# A minibinder on the strand edge and flanking helices of MobB

The starting design is a 79-residue minibinder set against molybdopterin-guanine dinucleotide biosynthesis protein B (MobB) from Pseudomonadota.

Target sequence: MKVIGIVGWKNSGKTTLASALIRELSGRGLTVNAIKHAHHRVDVDQPGTDSYRHREAGAQEVILAGGQRFAIMHELRGAKEPTLDALLARLGPCDWVVVEG

Starting binder sequence: RKFALSLFKKPKKHDDDDDDDKDKVYVFVRNAPSREEVKKFLKIIEYALKQLGGKFKIVKVEEDEEIIIIIVKKIKENQ

Here is the predicted structure of the unmutated complex.
């Protein structure tokens, strides 16, 4: 597993470059995973949905699974953000990981 | 350790470099130990940049022990 870190200011083109690299690597038949480090609060579930209610009720991790994709949400509840290595360990096997900061 | 910290913190430059930093993207590659792997990755980056319409170019490549640093800059219009 090789790790590509992409760092730059907002509007530097980092997301454009990250997306282009993912596309090129995947197009060459390589398995590519990605990590996006968000600097602000991120809500990935909608209020009123079953998974949101489970998370609000105290579930530490909730899986929302469908026929096309699934997501795992881990609620930190004030705990320290995971390290890069901790996030890498949660990903499945792959040839490359693209990390956008 | 160092690589992880770099991904979450932007490199600081002297004041005379600050304007250029806003147009720069730093690409760090970890676990690329061979020169052959470095050459392959550089070709992949170059191809990806061409697919973006030539709006970006590699301005520097630095090698440090286990990390390769590729500095890419957004191209401003020239005539």
């Amino acid at each position: 597993m090789k790790v590509i870190g992409i760092v730059g200011w907002k509007n530097s083109g980092k997301t454009t470059l990250a997306s282009a690299l993912i596309r090129e690597l995947s197009g060459r038949g390589l398995t590519v995973n990605a990590i996006k480090h968000a600097h602000h609060r991120v809500d990935v579930d909608q209020p009123g949905t079953d998974s949101y209610r489970h998370r609000e009720a105290g579930a530490q991790e909730v899986i929302l699974a469908g026929g096309q994709r699934f997501a795992i949400m881990h609620e930190l509840r004030g705990a320290k953000e995971p390290t890069l290595d901790a996030l890498l360990a949660r990903l499945g096997p792959c040839d490359w990981v693209v990390v956008e900061g | 350790r160092k690589f992880a910290l770099s991904l979450f913190k932007k490199p600081k430059k002297h004041d005379d470099d600050d304007d250029d930093d806003k147009d720069k993207v730093y690409v760090f590659v970890r676990n690329a130990p061979s020169r052959e792997e470095v050459k392959k990755f550089l070709k992949i980056i170059e191809y990806a940049l061409k697919q973006l319409g030539g709006k970006f170019k590699i301005v520097k490549v630095e090698e440090d022990e286990e990390i390769i640093i590729i500095i890419v800059k957004k191209i401003k219009e020239n005539q």

The binder's first strand pairs with the target's, with backbone hydrogen bonds from binder Y26, F28 and R30 to target V7, G5 and V3. On one side, binder helix 1 rests F3, L7 and F8 against target L84. On the other, binder helix 3 lays I44, Y47, A48 and L52 along the target helix carrying T16, A20, E24 and R28.

All structures and effects on binding here come from computation, not experiment. Each variant is made from, and compared with, the best design so far, called the template.

## Strand 1 and its neighbours

Combining F8I in helix 1, K22F in a loop, and V25L and V27Q in strand 1 gives a far poorer predicted binder. No reliable pose emerges, so new contacts cannot be read. Binder V25 had rested on target S12, K14 and L17, while V27 grazed target I4, I6 and L17. Polar glutamine may suit that greasy spot badly, but the replacements cannot be separated.

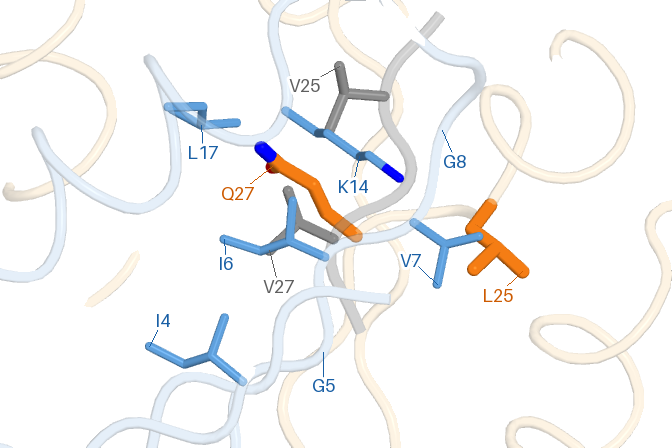
V25L and V27Q laid onto the earlier pose near target I6, K14 and L17, with old side chains gray, new ones orange and target residues blue. In every panel, a dashed line is a polar contact in that particular model; only those that persist from model to model count as bonds in the text.

With K22G, Y26W in strand 1, and I44D and I45V in helix 3, the variant is a far poorer predicted binder. Binder G22 barely reaches target W9, W26 keeps the backbone pairing, and V45 remains marginal at target L21. Binder D44 forms a salt bridge with target R28 but gives up isoleucine's packing on E24 and L25, plausibly a bad exchange of nonpolar surface for charge.

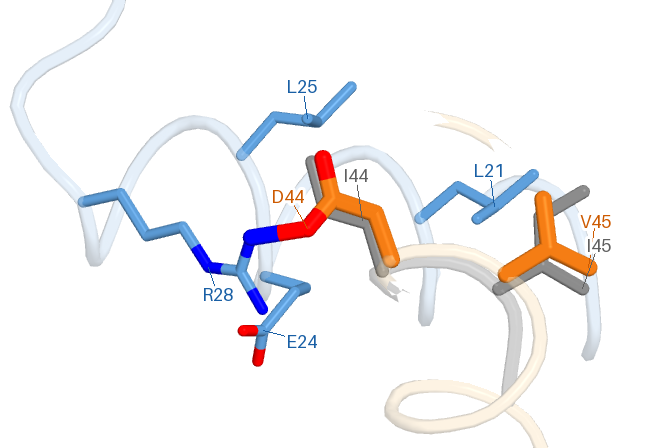
I44D and I45V beside target L21, E24, L25 and R28.

The strand replacements V25I and F28N make a better predicted binder, which becomes the template. Binder I25 keeps valine's contacts and adds target G13; isoleucine may fill the site better while retaining the β-branching that suits strands. Binder N28 sheds the ring's packing but holds its backbone bond to target G5. Either could be responsible.

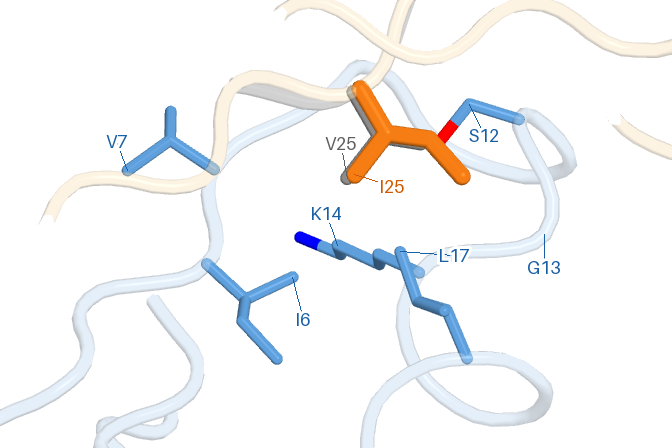
V25I among target S12, G13, K14 and L17.

## Helix 3 and the N-terminal region

R1S at the N-terminus and Y47N in helix 3 also yield a better predicted binder, and both are carried forward. Binder S1 only brushes the target, where arginine had no steady contact. Tyrosine 47 had lain on target E24 and R28, whereas the shorter asparagine hydrogen-bonds to E24. Binder V27, I45 and L52 gain packing on target I6, L21 and L17, respectively, suggesting a closer fit.

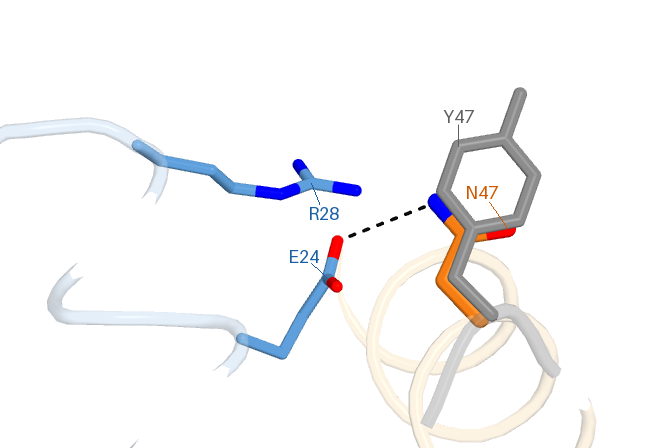
Y47N beside target E24 and R28.

A variant with K22I in the loop and A48S in helix 3 is an equally good predicted binder, so the template stays. Binder I22 leans on target W9 as lysine did, and serine is small enough to take alanine's place against target A20 and L21.

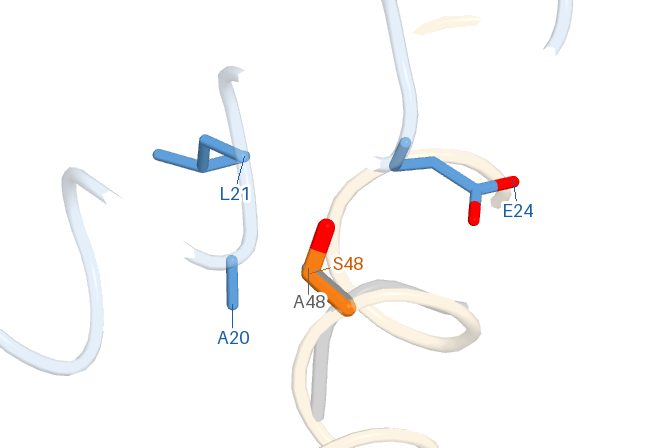
A48S facing target A20, L21 and E24.

Predicted binding is about the same with F8N in helix 1 and D23S in the loop. Binder N8 loses phenylalanine's packing on target G5 and V7, while position 23 still just grazes target S12. The ring appears dispensable in this template.

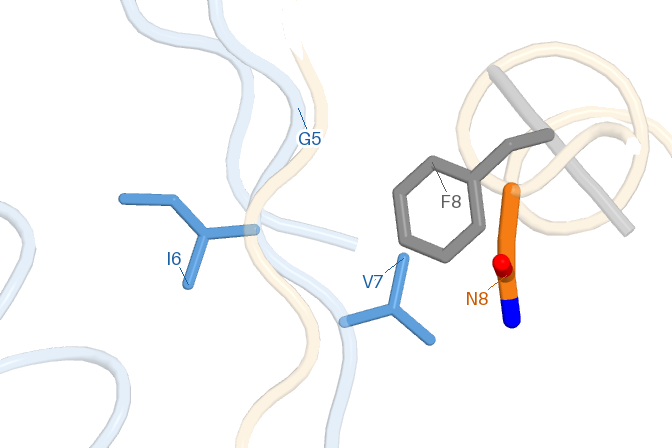
F8N near target G5, I6 and V7.

S6I in helix 1 with I25Y in strand 1 produces a far poorer predicted binder. The pose shifts: binder Y25 leaves the site around target K14 and L17, and strand 1 loses its backbone bonds to target G5 and V7. Binder residues 4, 6 and 8 take these over, with the once peripheral position 6 now packing on target I4, I6 and L17. Tyrosine may be too bulky, or the new isoleucine may favor a competing arrangement.

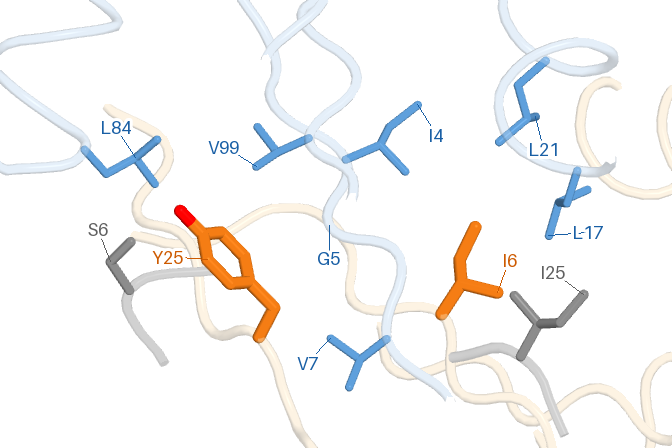
I25Y and S6I near target G5, V7 and L17, with the old binder laid onto the new pose.

## The polar margins and the loop by target W9

Y26I in strand 1, R30Y just beyond it, and K43W and Q51N in helix 3 together give a comparable predicted binder. Binder I26 and Y30 preserve the backbone pairing, but the salt bridge to target D85 goes. Binder W43 now packs on target R28, and N51 keeps a hydrogen bond to target E24 while losing R23. Gains and losses may cancel.

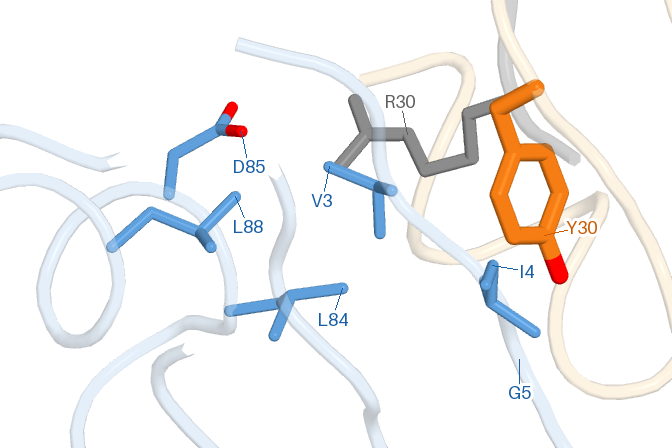
R30Y near target V3, L84 and D85.

The variant carrying S6M in helix 1 and K22H in the loop is neither a better nor a poorer predicted binder. Binder M6 reaches target L84, which serine hardly touched, and H22 takes over lysine's contact with target W9. The added packing brings no evident benefit.

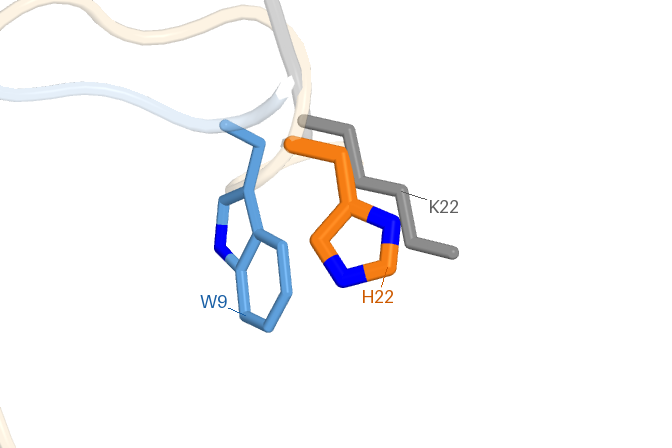
K22H against target W9.

F3H in helix 1, K22L in the loop, and A48V and Q51N in helix 3 leave predicted binding about level. Binder H3 loses phenylalanine's hold on target H37, L84, L87 and V99, and N51 loses its predecessor's hydrogen bonds. Binder L22 stays on target W9, V48 adds target E24, and F8 picks up target V99. The contacts do not clearly explain why the losses cost so little.

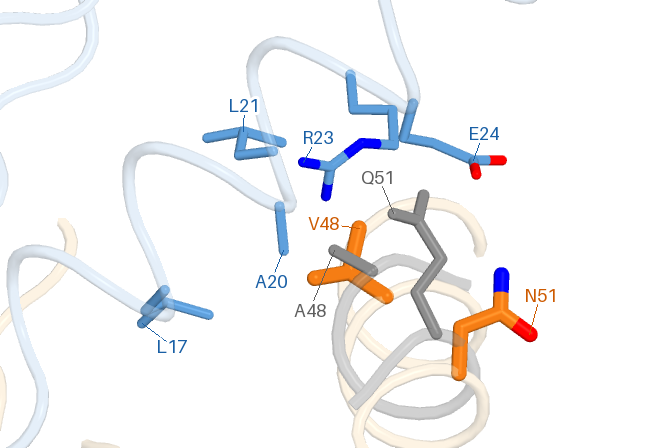
A48V and Q51N along target A20, L21, R23 and E24.

N28H in strand 1 and Q51E in helix 3 make a similar predicted binder. Binder H28 retains the backbone bond to target G5. Binder E51 exchanges hydrogen bonds to target R23 and E24 for a salt bridge with R23, perhaps an even trade so near the acidic E24.

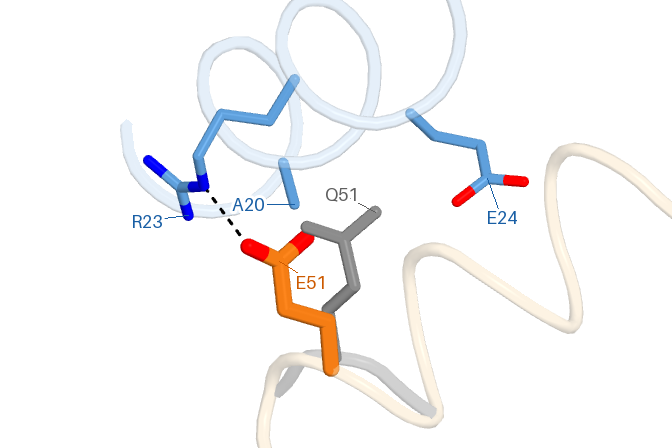
Q51E beside target A20, R23 and E24.

With F8M in helix 1 and K24H in the loop, predicted binding is again essentially unchanged. Binder M8 has no steady contact where phenylalanine touched target G5 and V7, and H24 skims target V7 to W9 as lysine did. This agrees with the earlier tolerance at position 8.

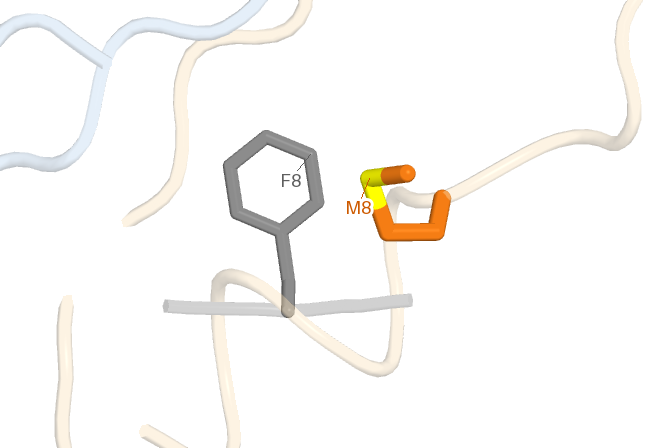
F8M, with the old binder laid onto the new pose and no target residue close enough to be drawn.

## The strand and the face of helix 3

N28I in strand 1 and R30A in the following loop give a predicted binder on a par with the template. Binder I28 still pairs with target G5, as expected for a bond made by backbone. Binder A30 loses the backbone bond to target V3 and the salt bridge to D85, though new packing by binder F3, F8 and Y26 may compensate.

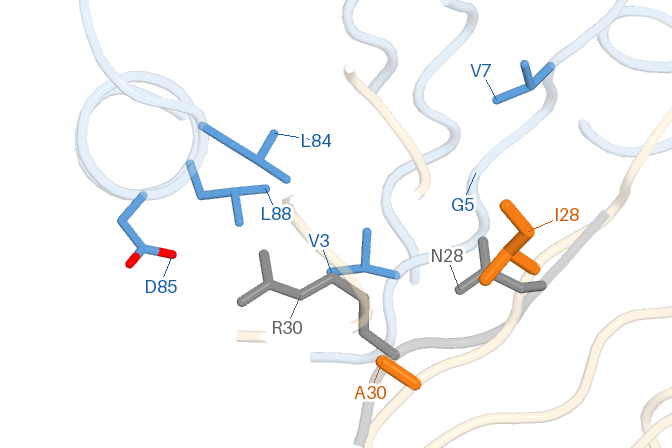
N28I and R30A near target V3, G5 and D85.

S1I at the N-terminus, Y26S and V27I in strand 1, and L49A in helix 3 result in a poorer predicted binder. Binder I1 and A49 lose faint contacts, S26 keeps its backbone bond, and I27 no longer packs on target I6. That contact also vanishes in neutral variants, so it is a weak explanation. Serine's lower strand preference or the loss of leucine's bulk could matter.

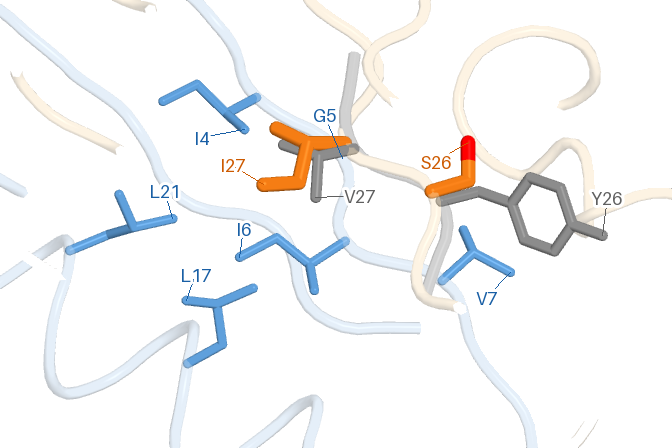
V27I and Y26S along target I4 to V7.

K10Q, in the loop after helix 1, and I45Q in helix 3 make an equivalent predicted binder. Binder Q10 settles on target V7, which lysine only grazed, while polar Q45 loosens isoleucine's contact with target L21. The salt bridge to target D85 disappears, again with no net cost.

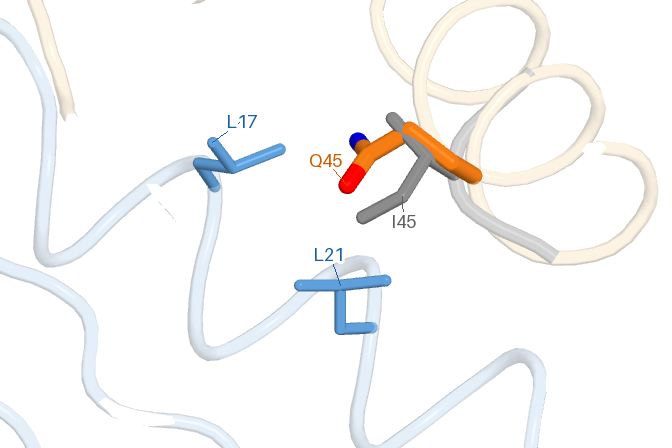
I45Q near target L17 and L21.

The helix 3 pair N47R and L52M is about as good a predicted binder as the template. Binder R47 replaces the hydrogen bond to target E24 with a salt bridge but approaches the like charge of target R28, which may offset it. Binder M52 covers target T16, L17 and A20 as leucine did.

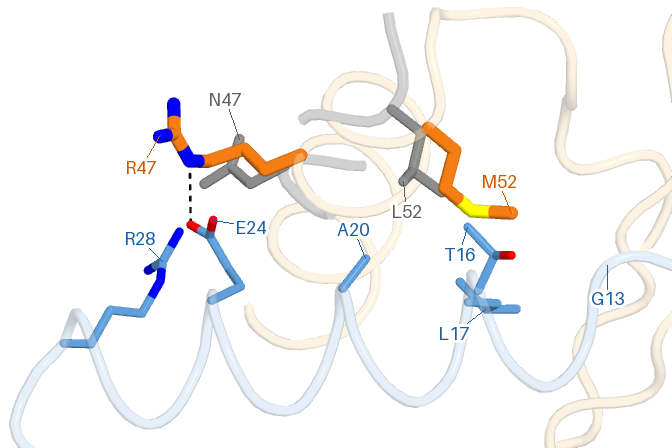
L52M and N47R along target T16, L17, A20, E24 and R28.

R30W after strand 1, with I44Y, N47R and A48Y in helix 3, makes a far poorer predicted binder. Binder W30 loses target L84 and D85. Binder Y44 extends from target L25 to E24 and R28, but Y48 loses target L21, and R47 sits near target R28 without bonding to E24. Since other changes at 30, and N47R itself, were tolerated, the likelier cause is the tyrosines wedging the helices apart.

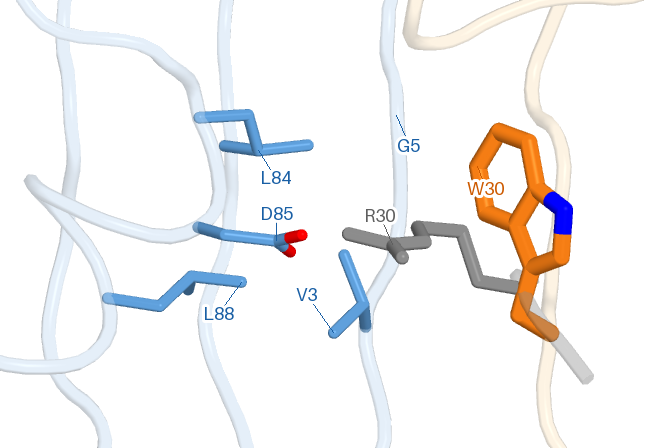
R30W near target V3, L84 and D85.

D15L and D16K in helix 2, V29L in strand 1 and K43S in helix 3 give a better predicted binder, which becomes the template. Binder positions 15 and 16 make no steady target contact before or after, so any effect is presumably indirect. Binder S43 hydrogen-bonds to target R28, which the like-charged lysine barely approached. Binder L29 and F41 ease off target W96 as K40 and I44 move onto it. No replacement can be credited alone.

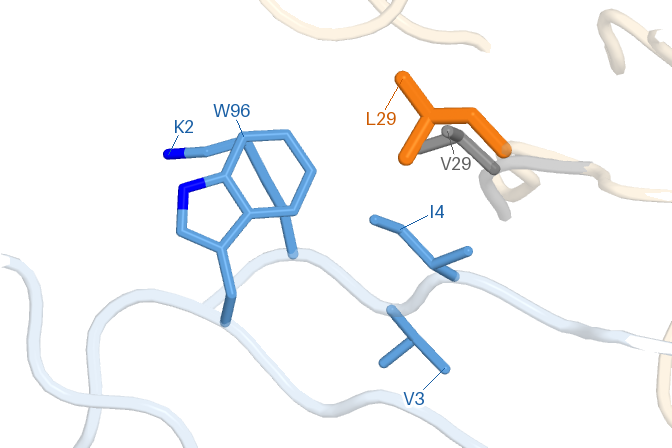
V29L near target K2, V3, I4 and W96.

## What the target wants

The best design carries R1S, D15L, D16K, V25I, F28N, V29L, K43S and Y47N, and is a far better predicted binder than the start, with a confidently modelled interface.

Final binder sequence: SKFALSLFKKPKKHLKDDDDDKDKIYVNLRNAPSREEVKKFLSIIENALKQLGGKFKIVKVEEDEEIIIIIVKKIKENQ

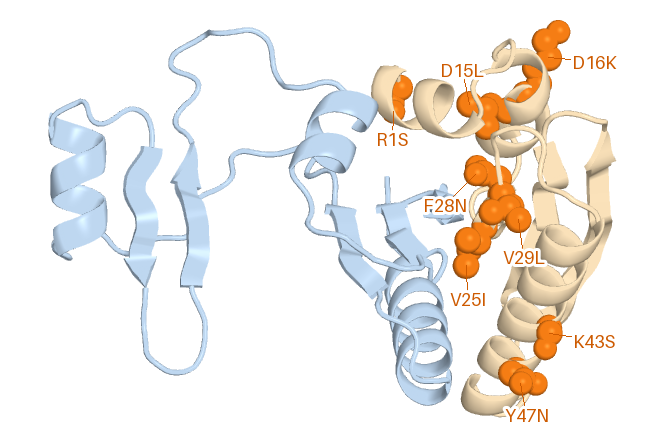
The final complex, with the target pale blue, the binder pale orange and side chains that differ from the start as orange spheres.

The predictions favor a strand whose backbone, at binder positions 26 and 28, pairs with target V7 and G5. Beside these, they favor isoleucine at binder 25, against target S12 to L17, and valine at 27.

On binder helix 3, they favor isoleucine at 44 for target L25 and W96, a small residue at 48 for target A20 and L21, and leucine or methionine at 52 for target T16, L17 and A20. Neutral hydrogen-bonding side chains at binder 43, 47 and 51 suit target R28, E24 and R23; new salt bridges bring no evident gain. Binder F3 and L7 cover target L84 and V99, although positions 3, 8, 22 and 30 all accept some replacement.

The choices to avoid are tyrosine at binder 25, 44 or 48, aspartate at 44, and glutamine at 27. Each appears only alongside other replacements, so these are inferences, but the predictions favor compact, mostly nonpolar side chains in the centre and polar ones at the rim.